# Side-chain changes in a minibinder against a Micromonospora STAS domain

A binder for this site must cover exposed hydrocarbon while accommodating the charged and polar groups beside it. The target is a STAS domain-containing protein from an unclassified Micromonospora, and the starting design was a helical minibinder of 63 residues.

Target sequence: MAGPDGQCRPGTRDGADGTGDGRPRGRSGRGYERVDATRAQRDGQVTAANRVTVGSERSCEVVRLRGDVDHGNAELVERDVLTATRAAVGVVIDLTGVTFLDSAGLRCLDRLVTAFLNRQAPVLVVAPDGGVVRFTLDLIGFLPDLVVGTVDEALTQLTA

Starting binder: SLFQIFASMFIYYLEKGYTAQETHDKLSAKVPKDSKKKNDIIKKLLAIFNEVGTIPDFIKAVQ

In silico complex, binder last:
Amino acid sequence: MAGPDGQCRPGTRDGADGTGDGRPRGRSGRGYERVDATRAQRDGQVTAANRVTVGSERSCEVVRLRGDVDHGNAELVERDVLTATRAAVGVVIDLTGVTFLDSAGLRCLDRLVTAFLNRQAPVLVVAPDGGVVRFTLDLIGFLPDLVVGTVDEALTQLTA
Amino acid sequence: SLFQIFASMFIYYLEKGYTAQETHDKLSAKVPKDSKKKNDIIKKLLAIFNEVGTIPDFIKAVQ
Repeated sequence: MAGPDGQCRPGTRDGADGTGDGRPRGRSGRGYERVDATRAQRDGQVTAANRVTVGSERSCEVVRLRGDVDHGNAELVERDVLTATRAAVGVVIDLTGVTFLDSAGLRCLDRLVTAFLNRQAPVLVVAPDGGVVRFTLDLIGFLPDLVVGTVDEALTQLTA
Repeated sequence: SLFQIFASMFIYYLEKGYTAQETHDKLSAKVPKDSKKKNDIIKKLLAIFNEVGTIPDFIKAVQ
């Protein structure tokens, strides 16, 4: 599956500041245990990483994107996601926190899905029903068999 | 905005190699015919592309 004829080229920084080893601070309503002193040492890398977090759940990598994905960041987002998921055997691309995708963001998503399929890693995309991102994906016919409404649904399908 | 959402979809199809008319027709077919706002936006995007003629100029025009 192609890159579009437009490039998603950065001019460009690869792992210097954008490694995918972000800060998993998963205390949502404080459900997770957090031990603060040890984690501070691993939180140093921030660029597109504030828009990209990757965690493992049920043996799949869950890639959470947040905010806008657009011409200003799409190439870095793509690189950071692919680096952080090199060993993944199943991937969930969670767009729940994405507020807007411009054409570069859509191209980024297309390239990510293509890359995971080329790695023979099953991939599903999460876009909640009724949201702007879901509306966009549905309207352009973005791989409708790969789009689901929740992370739990995606993980259930990938582990079935 | 709704205009920027449709502009992004329009650009996505153009970059995939569809013509502006093909893009207009694909988006219009997926939008309810009684949605005047969405249909007016899609018509406006086609008119903008027909005026500027290239994808780079279109991207600048719809920002």

The target presents a nonpolar surface formed by F100, L106, V132, F135, L139 and I140, bordered by D102, S103, R107 and D110. The starting binder met it mainly with its first helix. Below, residues numbered up to 63 belong to the binder, and all higher numbers to the target.

Each trial was made from, and compared with, the best design so far, called the incumbent. All structures, and all gains, losses and ties, were computed rather than measured.

## 1. I11→T and S35→D

I11, in the binder's first helix, rested against the target's S103, while S35 lay in a loop with no lasting target contact. The variant was predicted to bind better and became the incumbent, carrying both changes forward.

T11 still touched S103, and D35 made no steady contact. Three hydrogen bonds appeared nearby: S8 to the L101 backbone, Y12 to D110 and E15 to S103. A smaller, more polar residue at position 11 may have let the helix settle against this polar edge, although neither change was tested alone.

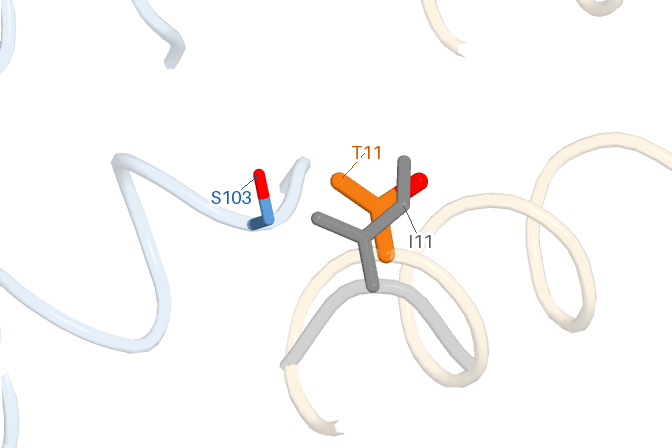
I11→T beside S103, with the old side chain in gray, the new one in orange and target residues in blue. Throughout, dashed lines are the polar contacts of just the one model drawn; the text goes by what most predictions agree on, which may be fewer bonds.

## 2. Q4→K

Q4, near the start of the first helix, lay against the target's F100. With lysine there, the score was essentially unchanged, and the incumbent stayed.

K4 touched the same ring. Both side chains have methylene groups that can rest on an aromatic surface, which may explain the indifference to the added charge.

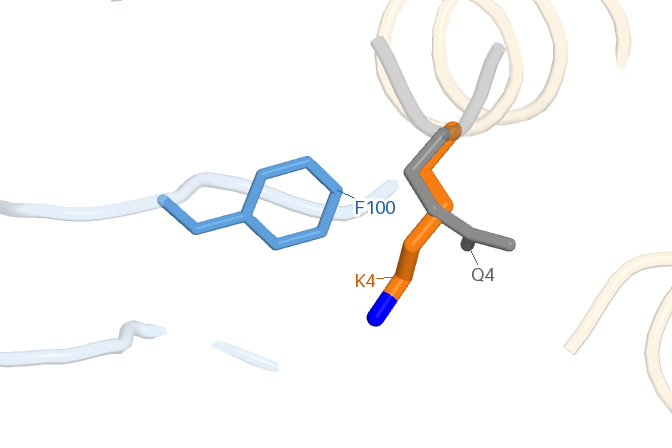
Q4→K beside the target's F100.

## 3. F6→Y and Y12→E

Both positions lie in the first helix. F6 contacted F135 and L139, while Y12 spanned L106, R107, D110 and I140 and hydrogen-bonded to D110. The pair was far inferior by the score.

The variant could not be placed reliably on the target. Glutamate would replace a broad ring with a negative charge near D110, and tyrosine would bring a hydroxyl to a nonpolar patch. Either could have been responsible.

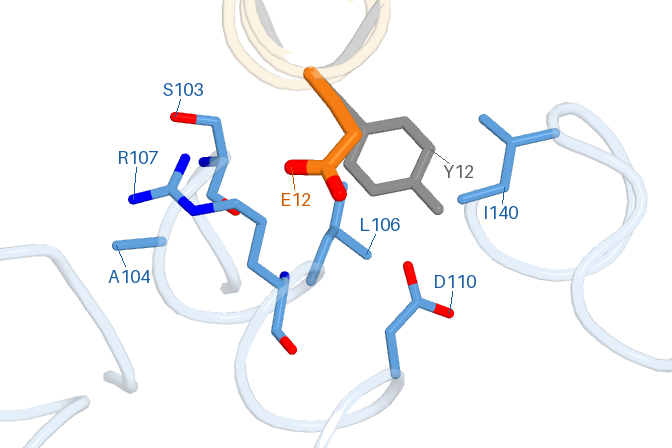
Y12→E, overlaid on the incumbent's pose, with target residues including L106, R107, D110 and I140.

## 4. E15→Q

E15, late in the first helix, formed a salt bridge with R107 and a hydrogen bond with S103. Its neutral counterpart was predicted to bind much worse.

No dependable binding arrangement emerged. Glutamine keeps the length of glutamate but cannot form a salt bridge, so this particular incumbent may have relied on the charge to hold its position.

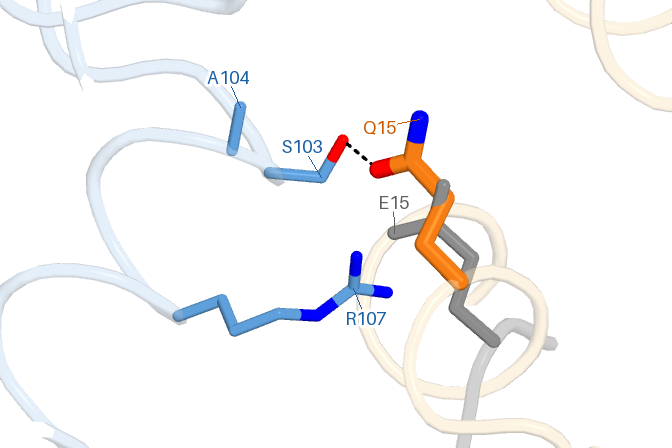
E15→Q near S103, A104 and R107.

## 5. E15→Q and K30→S

The same replacement of E15, the partner of S103 and R107, was combined with a change in the second helix, where K30 lay against L139 and hydrogen-bonded to its backbone. By the score, the result fell far below the incumbent.

The position of the binder was again uncertain. Serine probably lacks the reach of lysine, but E15→Q alone had already caused a large drop, so the effect of K30→S could not be separated.

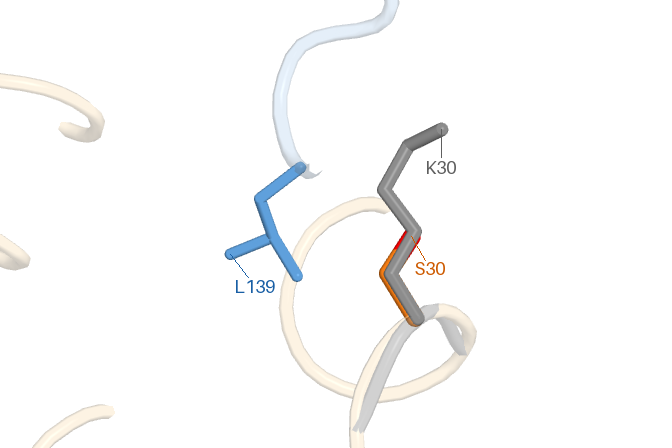
K30→S near L139, overlaid on the incumbent's pose.

## 6. T11→Y

T11 touched the target's S103 from the first helix. Predicted binding was much worse with tyrosine in its place.

The model gave no trustworthy complex. Isoleucine and threonine had both fitted here, which suggests that a large ring crowded the approach to S103.

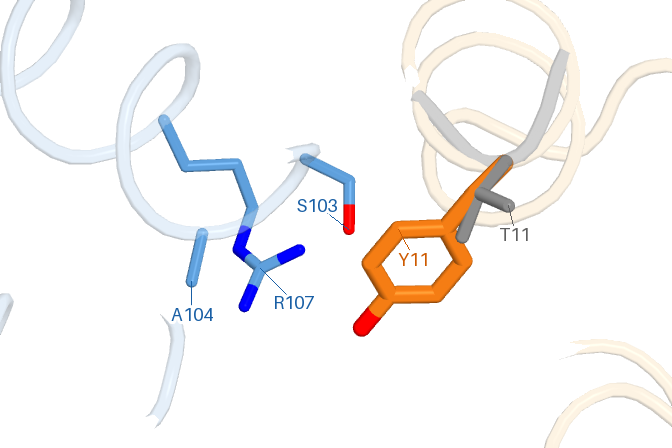
T11→Y, overlaid on the incumbent's pose, near S103, A104 and R107.

## 7. S8→G and K16→R

In the first helix, S8 contacted D102 and hydrogen-bonded to the L101 backbone, while K16 formed a salt bridge with D110. The double change proved far inferior by the score.

Its contacts could not be assigned with confidence. Arginine retains a positive charge, whereas glycine removes the hydroxyl and tends to weaken a helix. That made S8→G the likelier cause, though this trial could not establish it.

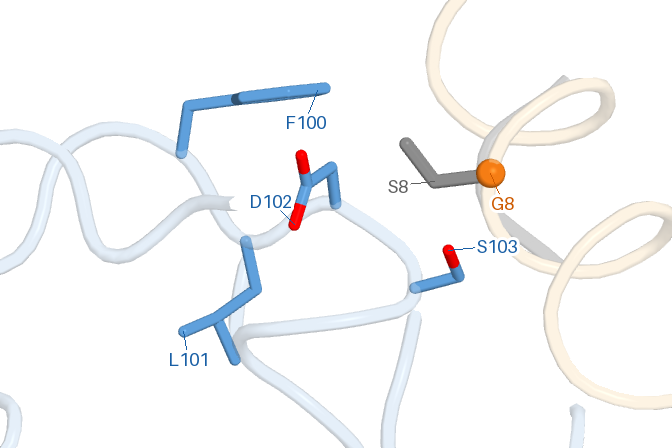
S8→G beside F100, L101, D102 and S103.

## 8. L27→I and K30→P

Both residues faced L139 from the second helix. L27 only grazed it, while K30 touched it and hydrogen-bonded to its backbone. The variant was predicted to bind far worse.

No reliable placement was found. Proline cannot supply the hydrogen bond of lysine and often disrupts a helix, and isoleucine moves branching closer to the backbone. Their individual effects were not resolved.

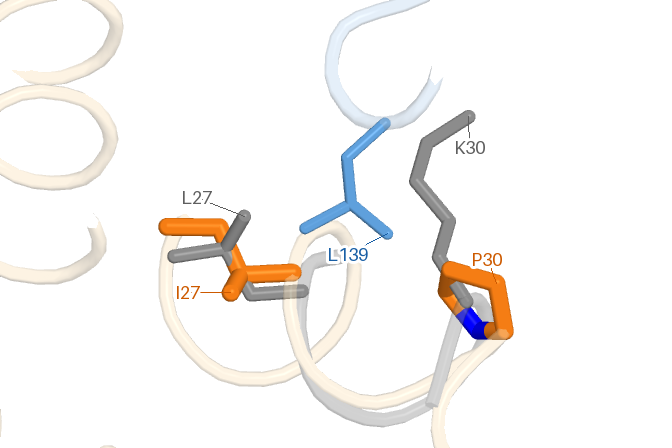
L27→I and K30→P near L139, overlaid on the incumbent's pose.

## 9. K30→D

This change reversed the charge of K30, which lay along L139 and hydrogen-bonded to its backbone. The score put the variant well behind the incumbent, a large loss.

D30 still touched L139 but made no hydrogen bond, as expected for a carboxylate that cannot donate one to a backbone carbonyl. The Y12–D110 hydrogen bond and E15–R107 salt bridge also disappeared, suggesting that the change disturbed the seating of the whole binder.

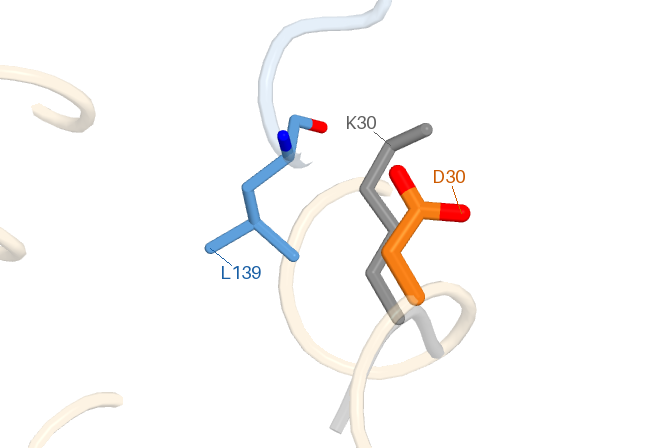
K30→D beside the target's L139.

## 10. I5→Y and K38→E

I5, in the first helix, contacted V132 and F135, and K38 reached F135 from the third helix. Together, the changes were predicted to make binding much worse.

Y5 touched F100 and V132 and hydrogen-bonded to the T99 backbone, but no longer met F135. E38 scarcely reached that ring. Reduced coverage of F135 from both positions may have outweighed the new hydrogen bond.

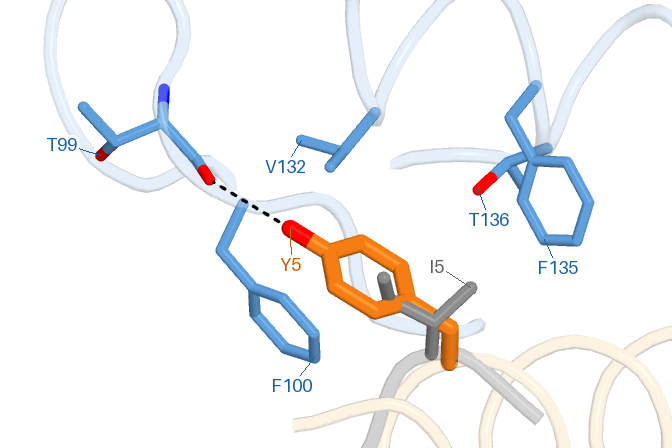
I5→Y among T99, F100, V132, F135 and T136.

## 11. S8→G

Here S8, which touched D102 and hydrogen-bonded to the L101 backbone, was replaced alone. The glycine variant was far inferior by the score.

G8 made neither contact and only brushed S103 and L106. Loss of the hydroxyl, greater helix flexibility or both could explain the drop. This change was therefore sufficient for a loss like that in trial 7, leaving the effect of K16→R unknown.

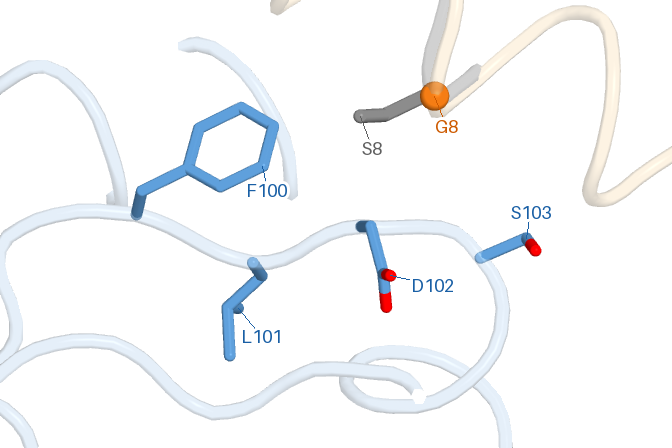
S8→G with the target's F100, L101, D102 and S103.

## 12. M9→F and E15→D

M9 extended from the middle of the first helix to T136, L139 and I140, while E15 engaged S103 and R107. Modelled binding was far worse after the two changes.

The complex was too uncertain to interpret. A rigid ring may not fit where flexible methionine did, and aspartate keeps the charge at position 15 but shortens its reach. Neither explanation was tested separately.

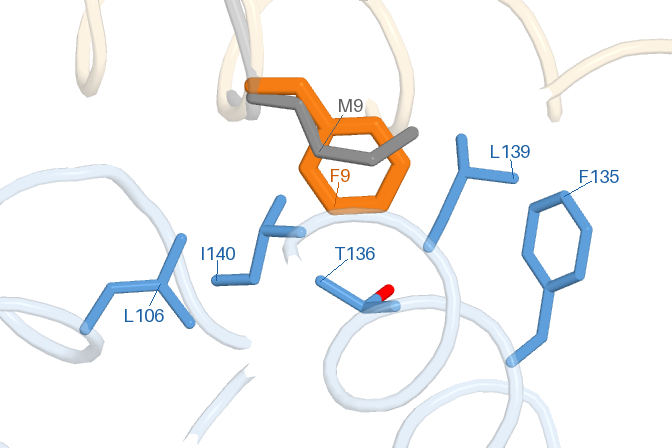
M9→F, overlaid on the incumbent's pose, among L106, F135, T136, L139 and I140.

## 13. Y12→F and E15→R

Y12 covered L106, R107 and I140 and hydrogen-bonded to D110, and E15 paired with R107 and S103. This variant ranked far below the incumbent by the score.

It had no well-defined position on the target. Phenylalanine lacks the hydroxyl that bonded to D110, and arginine would face the like charge of R107, so both changes plausibly weakened the polar edge.

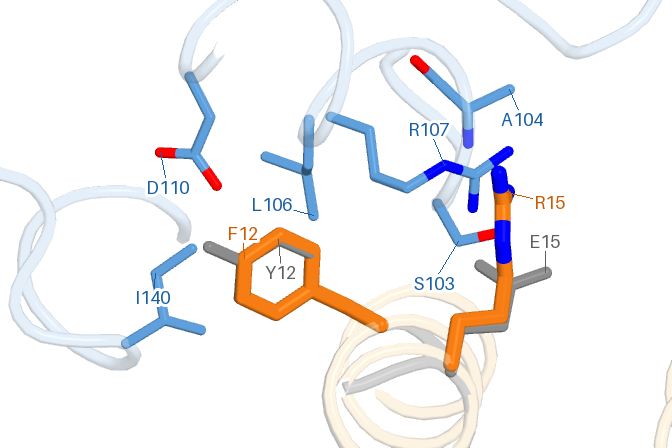
Y12→F and E15→R, overlaid on the incumbent's pose, with target residues including S103, R107 and D110.

## 14. K38→M and I48→K

Both positions belong to the third helix, where K38 touched F135 and I48 had no persistent target contact. The variant was superior by the score and replaced the incumbent, so both changes were kept.

M38 maintained the F135 contact, K48 formed no steady one, and the binder's V31 gained a contact with L139. Methionine offers roughly the reach of lysine without its charge, which should suit an aromatic neighbor. A contribution from I48→K could not be excluded.

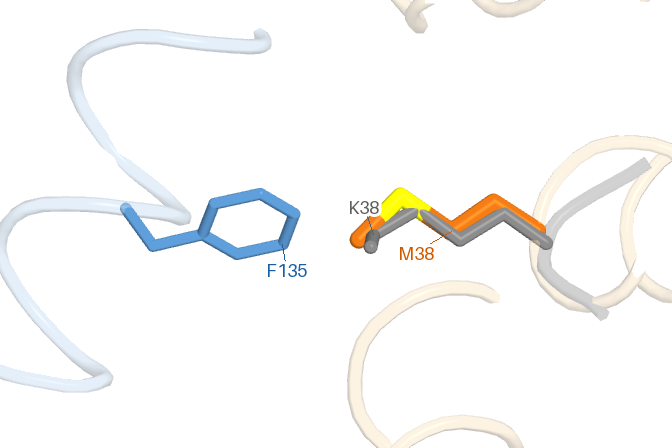
K38→M beside the target's F135.

## 15. Y13→L

Y13, in the first helix, lay against I140 and hydrogen-bonded to its backbone. The leucine variant was predicted to bind far better and became the new incumbent.

L13 kept the I140 contact without the hydrogen bond. M9 now reached F135, L27 rested on L139, and K30 hydrogen-bonded to the D138 backbone, while the E15–S103 hydrogen bond and V31–L139 contact were lost. The smaller side chain probably let the first two helices fit more closely around L139 and I140, more than repaying the lost bonds.

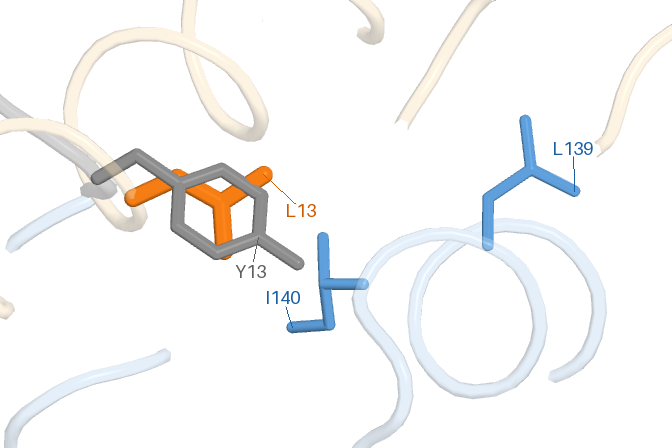
Y13→L beside L139 and I140.

## 16. E15→Q

The change from trial 4 was repeated in the current incumbent, where E15 retained its salt bridge with R107 but no longer bonded to S103. Predicted binding was about the same, and glutamate was retained.

Q15 lay against R107 without a salt bridge, and Y12 also came into contact with that arginine. The improved nonpolar fit may have made the charge dispensable. The cost of this substitution evidently depended on the rest of the design.

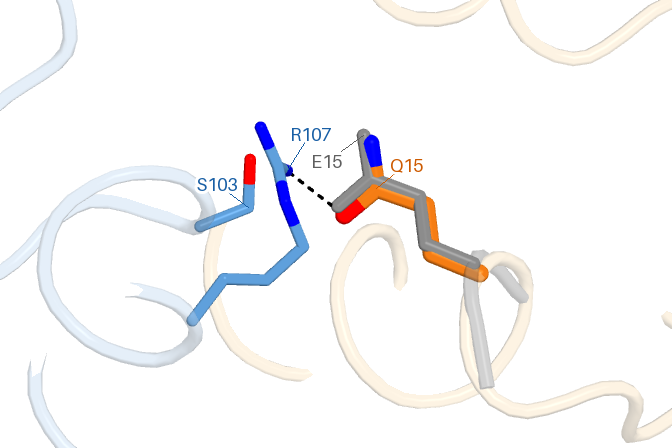
E15→Q near S103 and R107.

## 17. Y12→N and E15→K

Y12 contacted L106 and I140 and hydrogen-bonded to D110, while E15 paired with R107. The resulting design was far inferior by the score.

No convincing complex was obtained. Asparagine would cover much less nonpolar surface than tyrosine, and lysine would place a positive charge beside R107. Repulsion may be harder to tolerate than the neutral glutamine of trial 16, but the loss of the ring could equally explain the result.

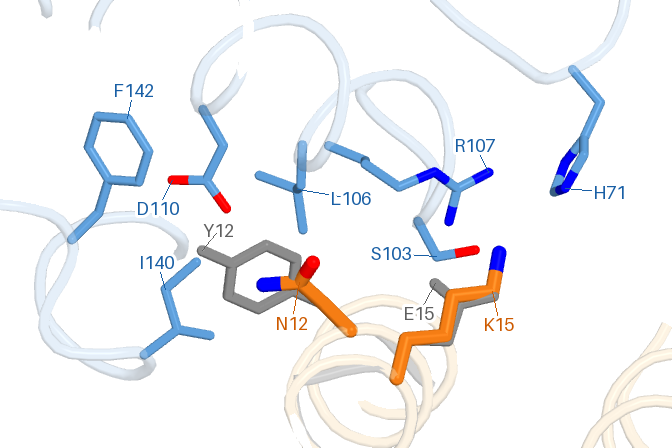
Y12→N and E15→K, overlaid on the incumbent's pose, with target residues including L106, R107, D110 and I140.

## 18. L27→M

L27, in the second helix, rested against L139. With methionine, the design was predicted to bind worse, and the incumbent stood.

M27 still touched L139, and Y12 gained a contact with R107, so the contacts did not explain the decline. Branched leucine may simply fit this space better than a more flexible chain.

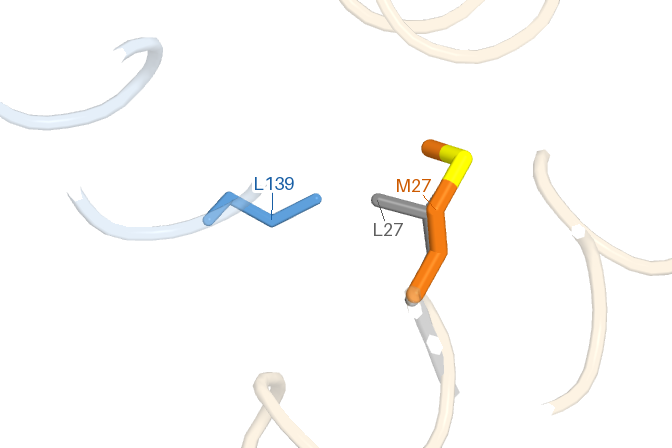
L27→M beside the target's L139.

## The best design and what the target favors

The best design came from trial 15 and carried I11→T, Y13→L, S35→D, K38→M and I48→K. It was predicted to bind far better than the start, with a confidently modelled interface.

Final binder: SLFQIFASMFTYLLEKGYTAQETHDKLSAKVPKDDKKMNDIIKKLLAKFNEVGTIPDFIKAVQ

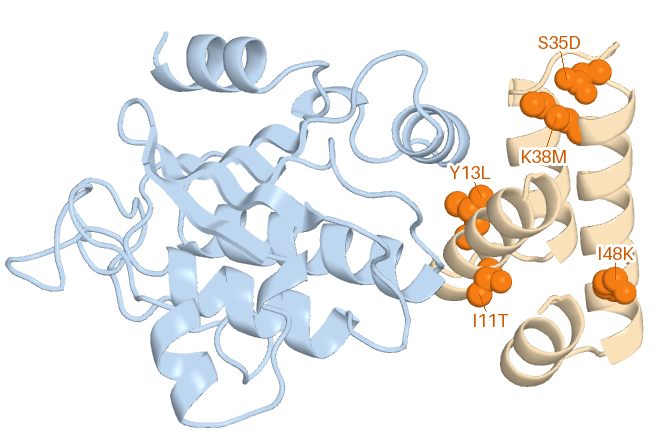
The final complex, with the target in pale blue, the binder in pale orange and side chains that differ from the start as orange spheres.

The predictions favor close nonpolar coverage of the target's V132, F135, L139 and I140. Binder residues I5, F6, M9, L13, L27 and M38 supplied it. The clearest single gain came from leucine in place of tyrosine at position 13, despite the loss of a hydrogen bond. Leucine was also preferred to methionine at 27, while position 4 accepted glutamine or lysine against F100.

Around this core, the predictions favor serine at 8 beside D102, a compact residue at 11 beside S103, and lysine at 30 to reach the backbone around D138 and L139. Tyrosine at 12 combined nonpolar contact with a hydrogen bond to D110, and K16 supplied a salt bridge to the same residue, although neither was changed alone. Glutamate opposite R107 was the safer choice at 15, since glutamine matched it only in the improved design.

The single changes argue against glycine at 8, a bulky ring at 11 and an acidic residue at 30. Paired changes give weaker grounds for avoiding rings at 5 and 9, a positive charge at 15, proline at 30 and glutamate at 38.